The site on this bacterial polymerase beta nucleotidyltransferase domain-containing protein mixes grease with charge. Leucines and a tyrosine share a helix with arginines, while the neighbouring strand carries aspartates, so a binder must cover nonpolar surface without stranding the polar groups around it. The binder here is a nanobody of 125 residues. All structures and binding outcomes that follow are computer predictions, not measurements.

Target sequence: MINLDQGHLETVKRILAEHVPEFDVLAFGSRVTETVKEFSDLDLVIMTEEPLPLRRYTRLLNAFSESNLPIKVDVVDWSTTDESFRVIINRGTEVVHSAK

Starting nanobody: EVQLVESGGGLVQPGGSLRLSCAASGVTGSIDAMGWFRQAPGKGREFVATHVIVSNNDRTNYADSVKGRFTISRDNAGNSVYLQMNSLRAEDTAVYYCLFLIPNEDYPYGLDDYWGQGTQVTVSS

Predicted complex (target, then binder):
């Protein structure tokens, strides 16, 4: 389970569904591995096969930045990660948004 | 009016280095993203390197073909973006274009694209 306030999680899901509906998006990092502090970042990865176009990626980050969320949402594009970072992501994930 | 001017292109031997610069004028607000794209003869414009700057999010991405050889950077005080290109190969020959994404009145979704006119990079022995 994702260690995040339910209302904040619903906000995250709405933004993802609006901007990247066709991709699975997973949470990873401290909010999944139970090492969370109150204001820890929420780490998300978009499960892309090719790099997300710059305009779409920038719009998504803008939407999170302008939201009421009290935490920083950090978004990573899977297709641009290297093997060492993928090891970190794969320590534990939870689905936040399923592709439509 | 926002205008972007690329510079730093030229002719270089394989294994050489070039540093491209792109300076923006006429910017009155923030710049949310910057990037370098390239177009070889007879091909479409392709992604090279990007730099997203949205609130404290500062992320760079590179095309697989240039990872480890090219580095994107920017001037914190100004409206300039750079591309350091090392270990150049014949396959890097192209016109290189810079791109800025700048918020418009439909922010947070509205972003205007501003492209430079291009600078030629030729890698040949």
């Amino acid at each position: 389970m994702i260690n995040l306030d339910q209302g904040h999680l619903e906000t995250v899901k709405r933004i993802l569904a609006e901007h990247v509906p066709e991709f699975d998006v997973l949470a990873f990092g401290s909010r999944v591995t139970e090492t969370v502090k109150e204001f820890s970042d929420l780490d998300l990865v978009i499960m892309t096969e090719e790099p997300l176009p710059l305009r779409r990626y920038t719009r998504l980050l803008n939407a999170f930045s302008e939201s009421n969320l009290p935490i920083k949402v950090d978004v990573v594009d899977w297709s641009t990660t290297d093997e060492s970072f993928r090891v970190i992501i794969n320590r534990g994930t939870e689905v936040v948004h399923s592709a439509k | 009016e926002v205008q972007l001017v690329e510079s730093g292109g030229g002719l270089v031997q394989p294994g050489g280095s070039l540093r491209l610069s792109c300076a923006a004028s006429g910017v009155t607000g923030s710049i949310d993203a910057m990037g370098w794209f390239r177009q070889a003869p007879g091909k479409g414009r392709e992604f090279v390197a990007t730099h997203v700057i949205v609130s404290n999010n500062d992320r760079t991405n590179y095309a697989d073909s240039v990872k480890g050889r090219f580095t994107i950077s920017r001037d914190n005080a100004g409206n300039s973006v750079y591309l350091q290109m090392n270990s150049l190969r014949a396959e890097d020959t192209a016109v290189y274009y810079c791109l800025f994404l700048i918020p418009n009145e439909d922010y947070p979704y509205g972003l205007d694209d501003y492209w430079g006119q291009g600078t030629q990079v030729t890698v040949s022995s």

Numbering runs sequentially along each chain rather than by an antibody scheme, and residues are the binder's unless assigned to the target. In the starting model, CDR1 hydrogen-bonds to target N62, CDR2 stretches from target L54 to K72 and D74, and CDR3 lies along the helix from target L54 to E66.

Carrying D32Y, L101F and Y109H, the binder is predicted to interact far more weakly than the starting design. Beforehand, D32 hydrogen-bonds to target N62, L101 rests on target L54, and Y109 touches target H19 and makes a backbone hydrogen bond to target R59. The mutant has no reliable pose. New rings at 32 and 101 may crowd the helix, but the blame cannot be divided.

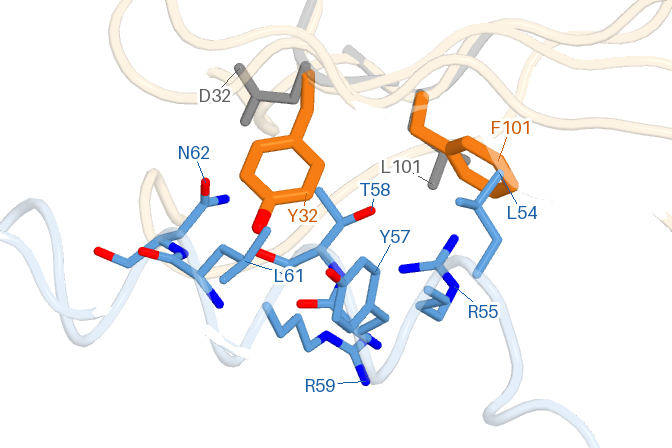
L101F and D32Y, placed on the earlier pose near target L54, T58 and N62, with old side chains gray, new ones orange and target residues blue. Only one of the repeated predictions is pictured each time, with dashes for its possible hydrogen bonds; only those that persist from model to model count as bonds in the text.

Adding T50D, N56T and Y109T to the starting design should make binding tighter. In CDR2, D50 stays against target L54, while T56 trades a backbone hydrogen bond to target K72 for packing there and a hydrogen bond to target D74. In CDR3, T109 gives up the tyrosine's contacts and settles on target A63. R59 loses its salt bridge to target D74, but N57 now meets target L61, D74 and the V73 backbone. A closer fit along the strand may explain the gain, and all three substitutions are kept.

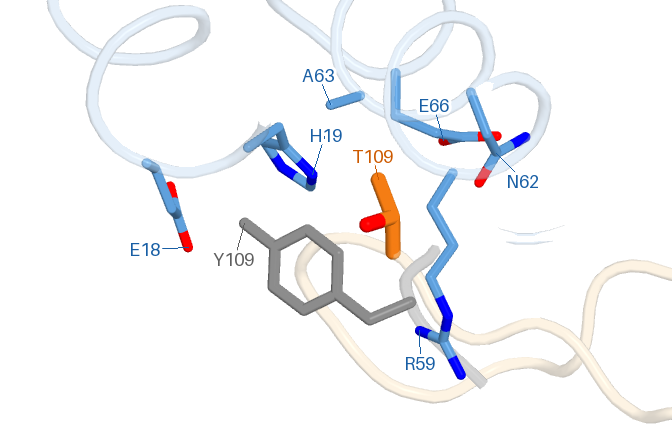
Y109T with target H19, R59 and A63.

Against the target, the L99I mutant is predicted to perform better than the best design so far, which it replaces. Leucine and isoleucine alike only graze target L54 from this CDR3 position. P108 gains contact with target E66, while A33 leaves target L54 and T109 leaves target A63. The gain belongs to this substitution alone, though the contacts do not explain it.

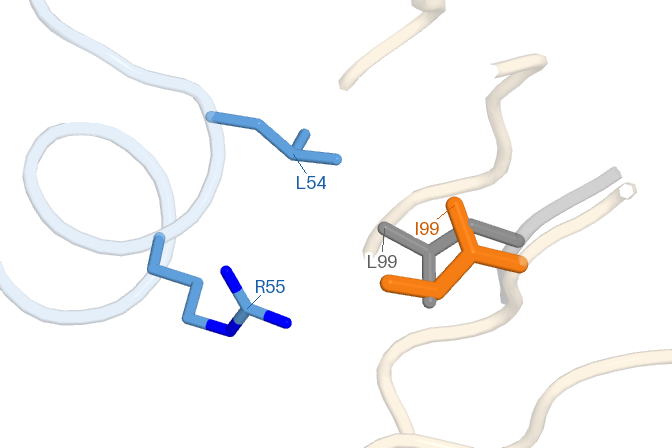
L99I beside target L54 and R55.

With A33I, D50L and T56R, the modelled interaction is far weaker than that of the best design so far. No dependable pose emerges. A33 had sat against target T58, D50 against target L54, and T56 between target K72 and D74. Each replacement is bulkier and may not fit, and arginine could be repelled by the lysine even with an aspartate nearby.

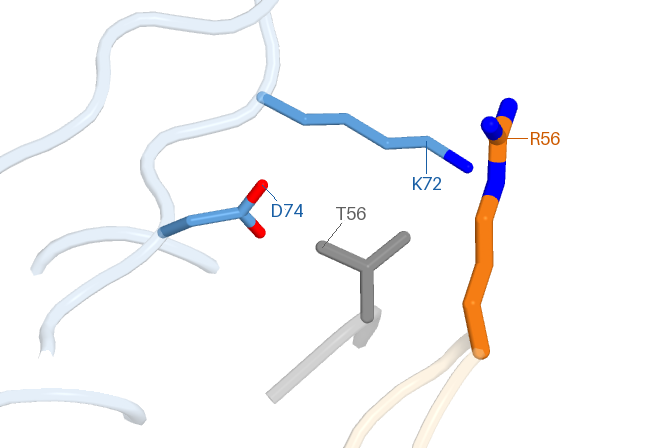
T56R, placed on the earlier pose beside target K72 and D74.

Adding V54A, N57D, R59Q and L111F should weaken binding greatly, and the model cannot place this mutant with confidence. In the parent, V54 and N57 cover target L61, N57 also touches target D74 and bonds to the strand backbone, and L111 lies on target T58 and R59. The binder's R59 packs on target Y57, bonds to the target L52 backbone and pairs with target D77. Putting an acid beside one target aspartate while removing another's positive partner is a plausible cause.

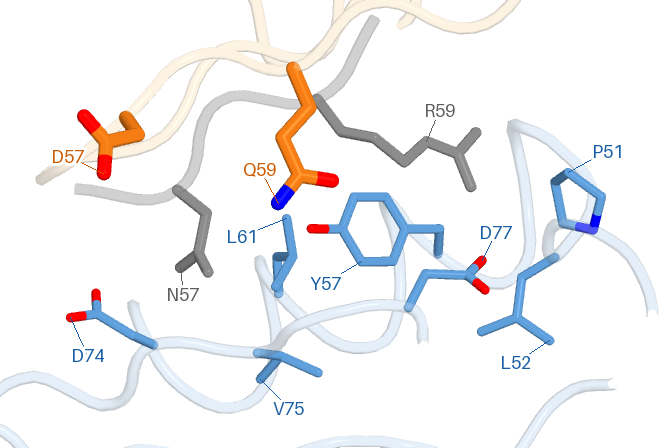
R59Q and N57D, placed on the earlier pose near target Y57, D74 and D77.

The mutant with D58E, P103A, Y107S and L111F is predicted to outperform the best design so far, and all four substitutions carry forward. Positions 58 and 107 make no lasting contact before or after, and 103 loses only a faint touch on target N62. F111 keeps leucine's contacts with target T58 and R59 and extends to target R55, although L101 leaves that residue. A flat ring suits arginine side chains, making F111 the likeliest contributor, if an unproven one. Its presence in the previous mutant shows how companions can mask what a substitution does.

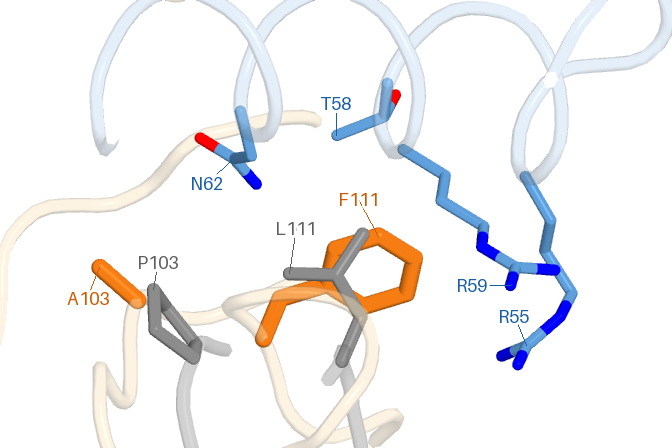
L111F and P103A with target R55, T58, R59 and N62.

Carrying N57Y, R59M and T109D, the binder forms a much weaker predicted interaction than the best design so far. Y57 spreads over target L61, F64, S65, K72 and V73, swapping a hydrogen bond to the target V75 backbone for one to V73. D109 adds salt bridges to target R55 and R59. M59, however, keeps only target Y57, losing the links to target L52, D77 and T80, and the hydrogen bonds from D32 and T56 also disappear. The new contacts apparently cannot repay the lost polar anchors.

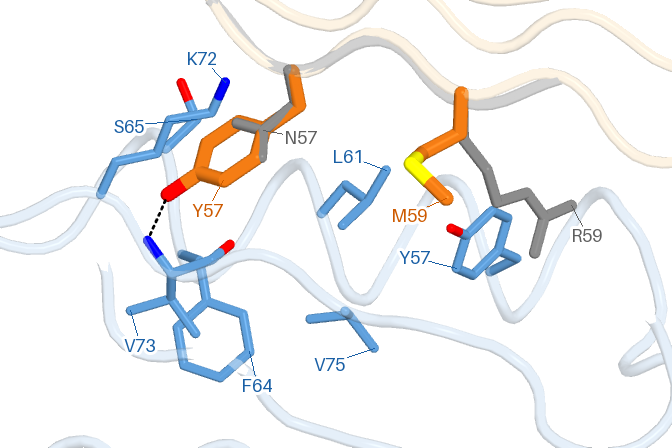
N57Y and R59M near target Y57, L61, F64 and V73, with the old binder laid onto the new pose.

Adding D32Q, N57S and D113E should tighten binding, and this mutant becomes the best design so far. Q32 preserves the hydrogen bond to target N62, and E113 the salt bridge to target R55. S57 still touches target L61 and bonds to the target V75 backbone, and it gains a hydrogen bond to target D74 as T56 loses its own. A small hydroxyl side chain seems well matched to the strand edge, though the longer residues at 32 and 113 may share the credit.

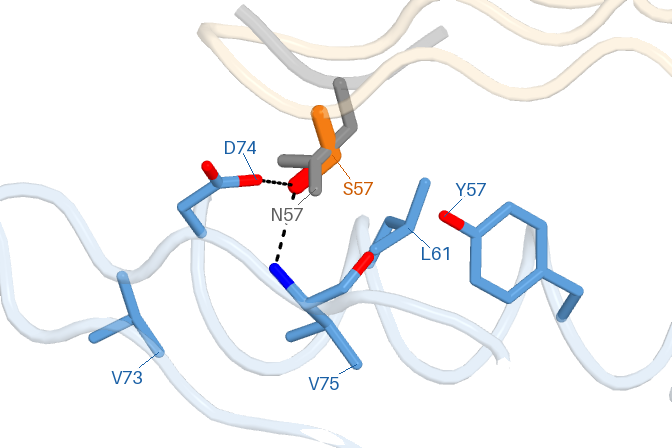
N57S with target L61, D74 and V75.

The D50N, S57T and F111L mutant is predicted to fare far worse than the best design so far. N50 still lies on target L54, but T57 loses serine's hydrogen bonds and merely brushes target L61 and K72. L111 retains target T58 and makes a backbone hydrogen bond to target R55, without the ring's broad packing. The binder shifts, and its R59 lets go of target L52 and D77. Threonine's extra methyl may be too much beside the strand, though either companion could also move the pose.

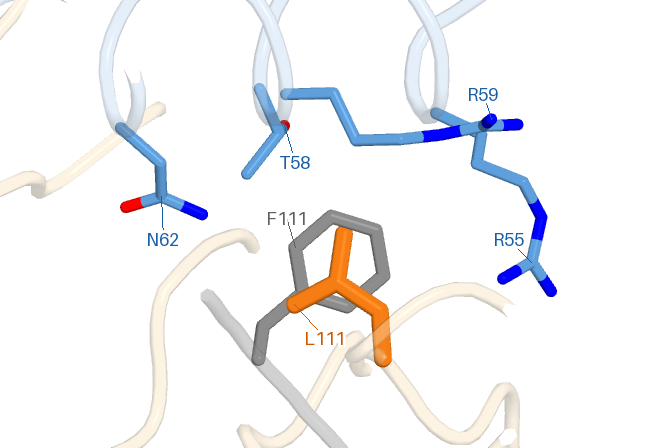
F111L with target R55, T58 and R59.

With S57V, R59G, I99S and F111L, the computed interaction falls far below that of the best design so far, and no trustworthy pose remains. Valine has no hydroxyl for target D74, and glycine cannot reach target Y57 or D77. Serine replaces I99, which by now packs on target L54, with something small and polar, while leucine removes the ring from the target's arginines. Any of these losses could matter.

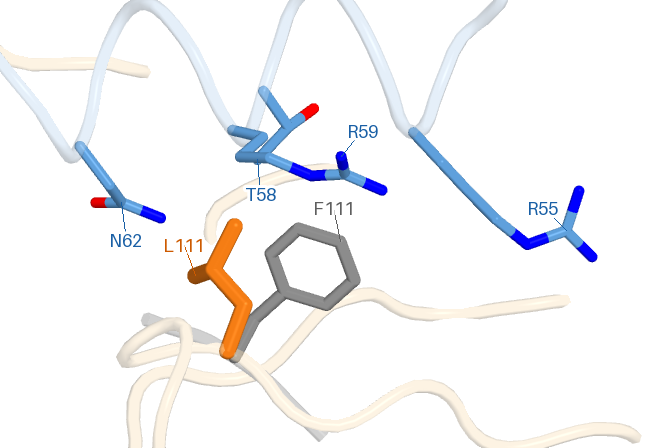
F111L, placed on the earlier pose beside target R55, T58 and R59.

Adding E58M, R59M and E105N should make binding much weaker. The model finds no convincing pose. E58 and E105 had only skimmed target Y57 and E66, respectively, so suspicion falls on position 59. Methionine resembles arginine's nonpolar stem but lacks the charged tip that serves target D77 and the L52 backbone.

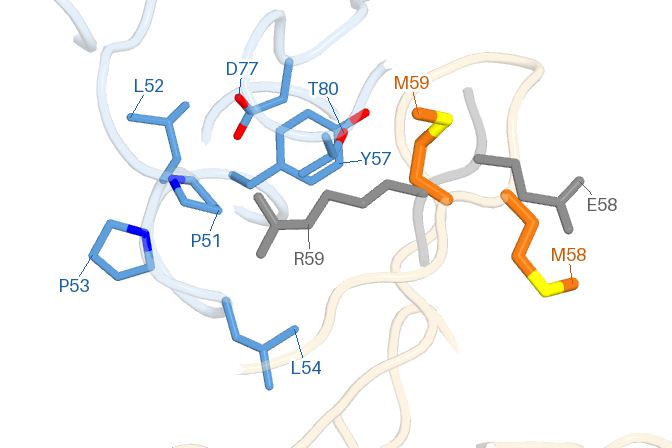
R59M and E58M, placed on the earlier pose near target L52, Y57 and D77.

The mutant bearing S55E, R59F, I99F and F111Y is expected to perform far worse than the best design so far. Its pose is too uncertain to read. Glutamate might have attracted target K72, which S55 scarcely reaches, but phenylalanine at 59 cannot pair with target D77. The ring at 99 and the hydroxyl at 111 also add bulk against target L54 and the target's arginines, respectively, so several causes are possible.

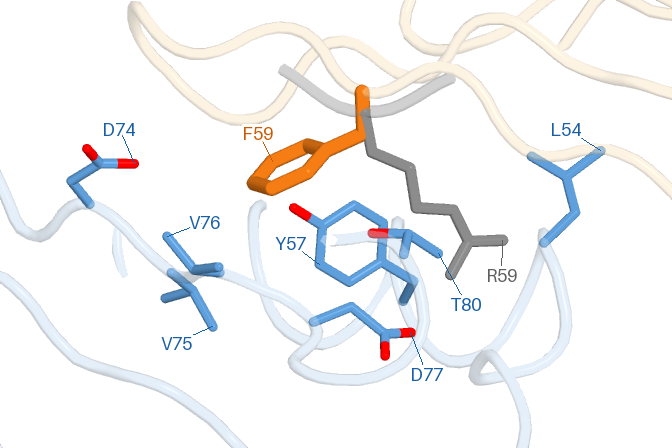
R59F, placed on the earlier pose near target Y57, D77 and T80.

Carrying T56N, S107Y, T109Y and E113D, the binder is predicted to hold the target far less well than the best design so far. N56 keeps target K72, touches target D74 and hydrogen-bonds to target D41. Y107, like serine, finds no steady partner, and D113 preserves the salt bridge to target R55. Y109 leaves target R59 to spread across target H19, N62, A63 and E66. The clearest polar loss is the bond from S57 to target D74, but the contacts hardly explain so large a drop.

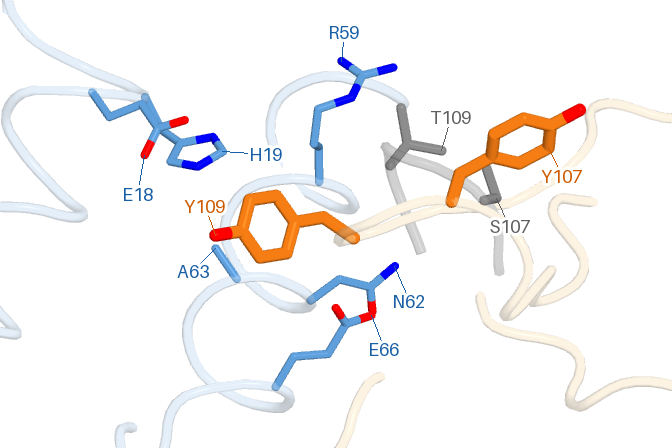
T109Y and S107Y with target H19, R59, N62 and E66.

Adding Q32D, T56N and T109Y should weaken binding. D32 keeps the hydrogen bond to target N62 and adds packing on target T58. N56 moves from target K72 to D41 and D74, Y109 retains threonine's contacts with target R59 and N62, and N61 comes away from target T80. The decline is smaller than in the previous mutant. Both restore the starting residues at 56 and 109, suggesting that at least one of the threonines is useful.

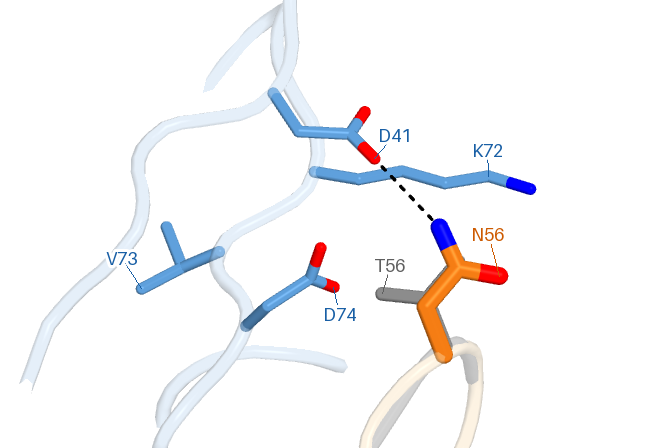
T56N with target D41, K72 and D74.

Against the target, the L101I mutant is predicted to do far worse than the best design so far. L101 in CDR3 packs on target L54 and T58, whereas with isoleucine the complex has no credible pose. The two residues are equal in size and similarly nonpolar, so shape is the likely issue. Branching next to the backbone may spoil the fit or disturb the loop.

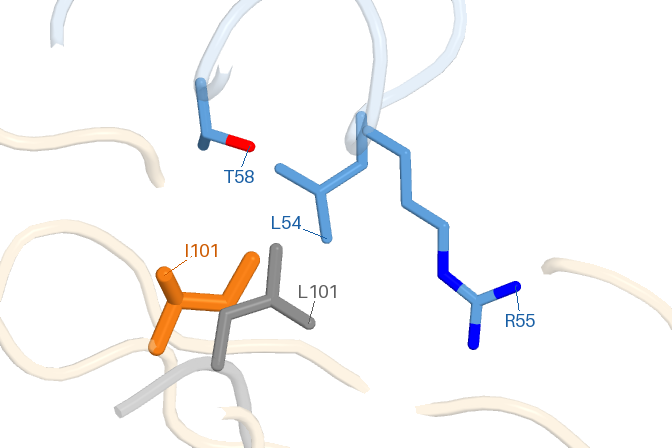
L101I, placed on the earlier pose beside target L54, R55 and T58.

With S57Y, E105K, T109W and G110T, the modelled interaction is much weaker than that of the best design so far. Y57 abandons target L61 and the V75 backbone, hydrogen-bonding to target D43 and packing on target D74, V76 and F85. W109 loses threonine's packing on target R59 and backbone bond to target N62. K105 finds no steady partner despite the nearby target E66, and T110, like glycine, only grazes the helix. The large rings seem to displace useful contacts.

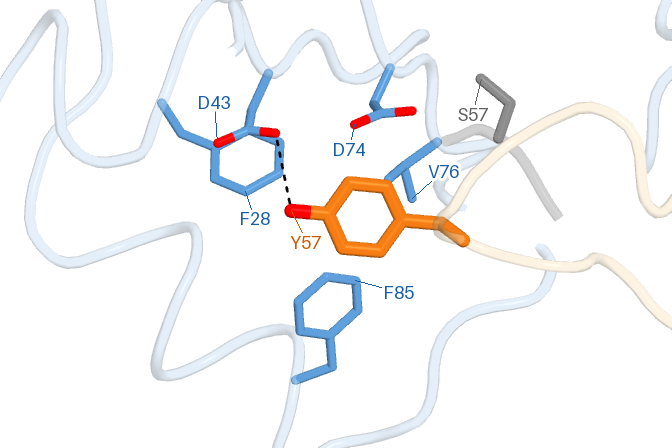
S57Y near target D43, D74, V76 and F85, with the old binder laid onto the new pose.

Adding V54M, I99Y and G110S should loosen binding considerably. M54 moves from target L61 to Y57 and T58, Y99 moves from target L54 to R55, and S110 remains peripheral. The whole binder shifts: T109 gains hydrogen bonds to target S65, but Q32 loses target N62, D50 loses target L54, and V52 exchanges target Y57 for L54. The larger side chains probably push the binder out of register with the helix.

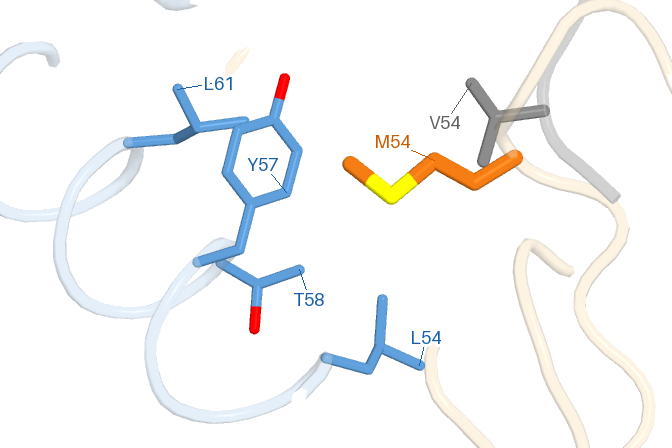
V54M near target Y57, T58 and L61, with the old binder laid onto the new pose.

The best design overall is the one completed by D32Q, N57S and D113E, which also carries T50D, N56T, D58E, L99I, P103A, Y107S, Y109T and L111F. Its modelled interface is confident, and it is predicted to bind far better than the starting nanobody.

Final sequence: EVQLVESGGGLVQPGGSLRLSCAASGVTGSIQAMGWFRQAPGKGREFVADHVIVSTSERTNYADSVKGRFTISRDNAGNSVYLQMNSLRAEDTAVYYCIFLIANEDSPTGFDEYWGQGTQVTVSS

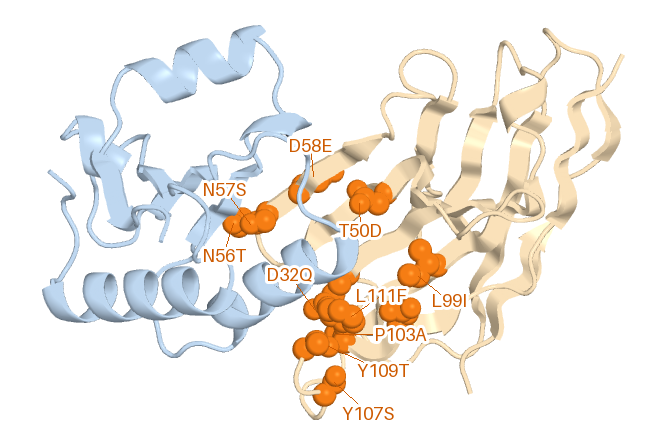
The final complex, with the target pale blue, the binder pale orange and side chains that differ from the start as orange spheres.

The predictions favor closely fitted aliphatic side chains on the helix's nonpolar face: I99 and L101 on target L54, V52 on target Y57, and V54 on target L61. D50 also borders target L54, so that patch accepts a polar neighbour. The firmest evidence concerns shape, since isoleucine alone helps at 99 and does great harm at 101. Further along, the preferred arrangement lays F111 across target R55, T58 and R59, pairs an acid at 113 with target R55, and offers target N62 hydrogen bonds from Q32 and the T109 backbone.

Toward the strand, the models favor small hydroxyl residues, with T56 against target K72 and S57 bonding to target D74 and the V75 backbone. They also favor keeping the binder's R59, which links target L52, Y57 and D77, while framework N61 rests on target P51 and T80. Every mutant lacking that arginine fares far worse in prediction, though none changes it alone.

The changes to avoid, on the same computed and mostly combined evidence, are removing the charge at 59, putting branched, acidic or aromatic residues at 57, and placing rings at 99, 101 or 109. Extra contacts appear to be worth little here when they come at the cost of the polar anchors in CDR2.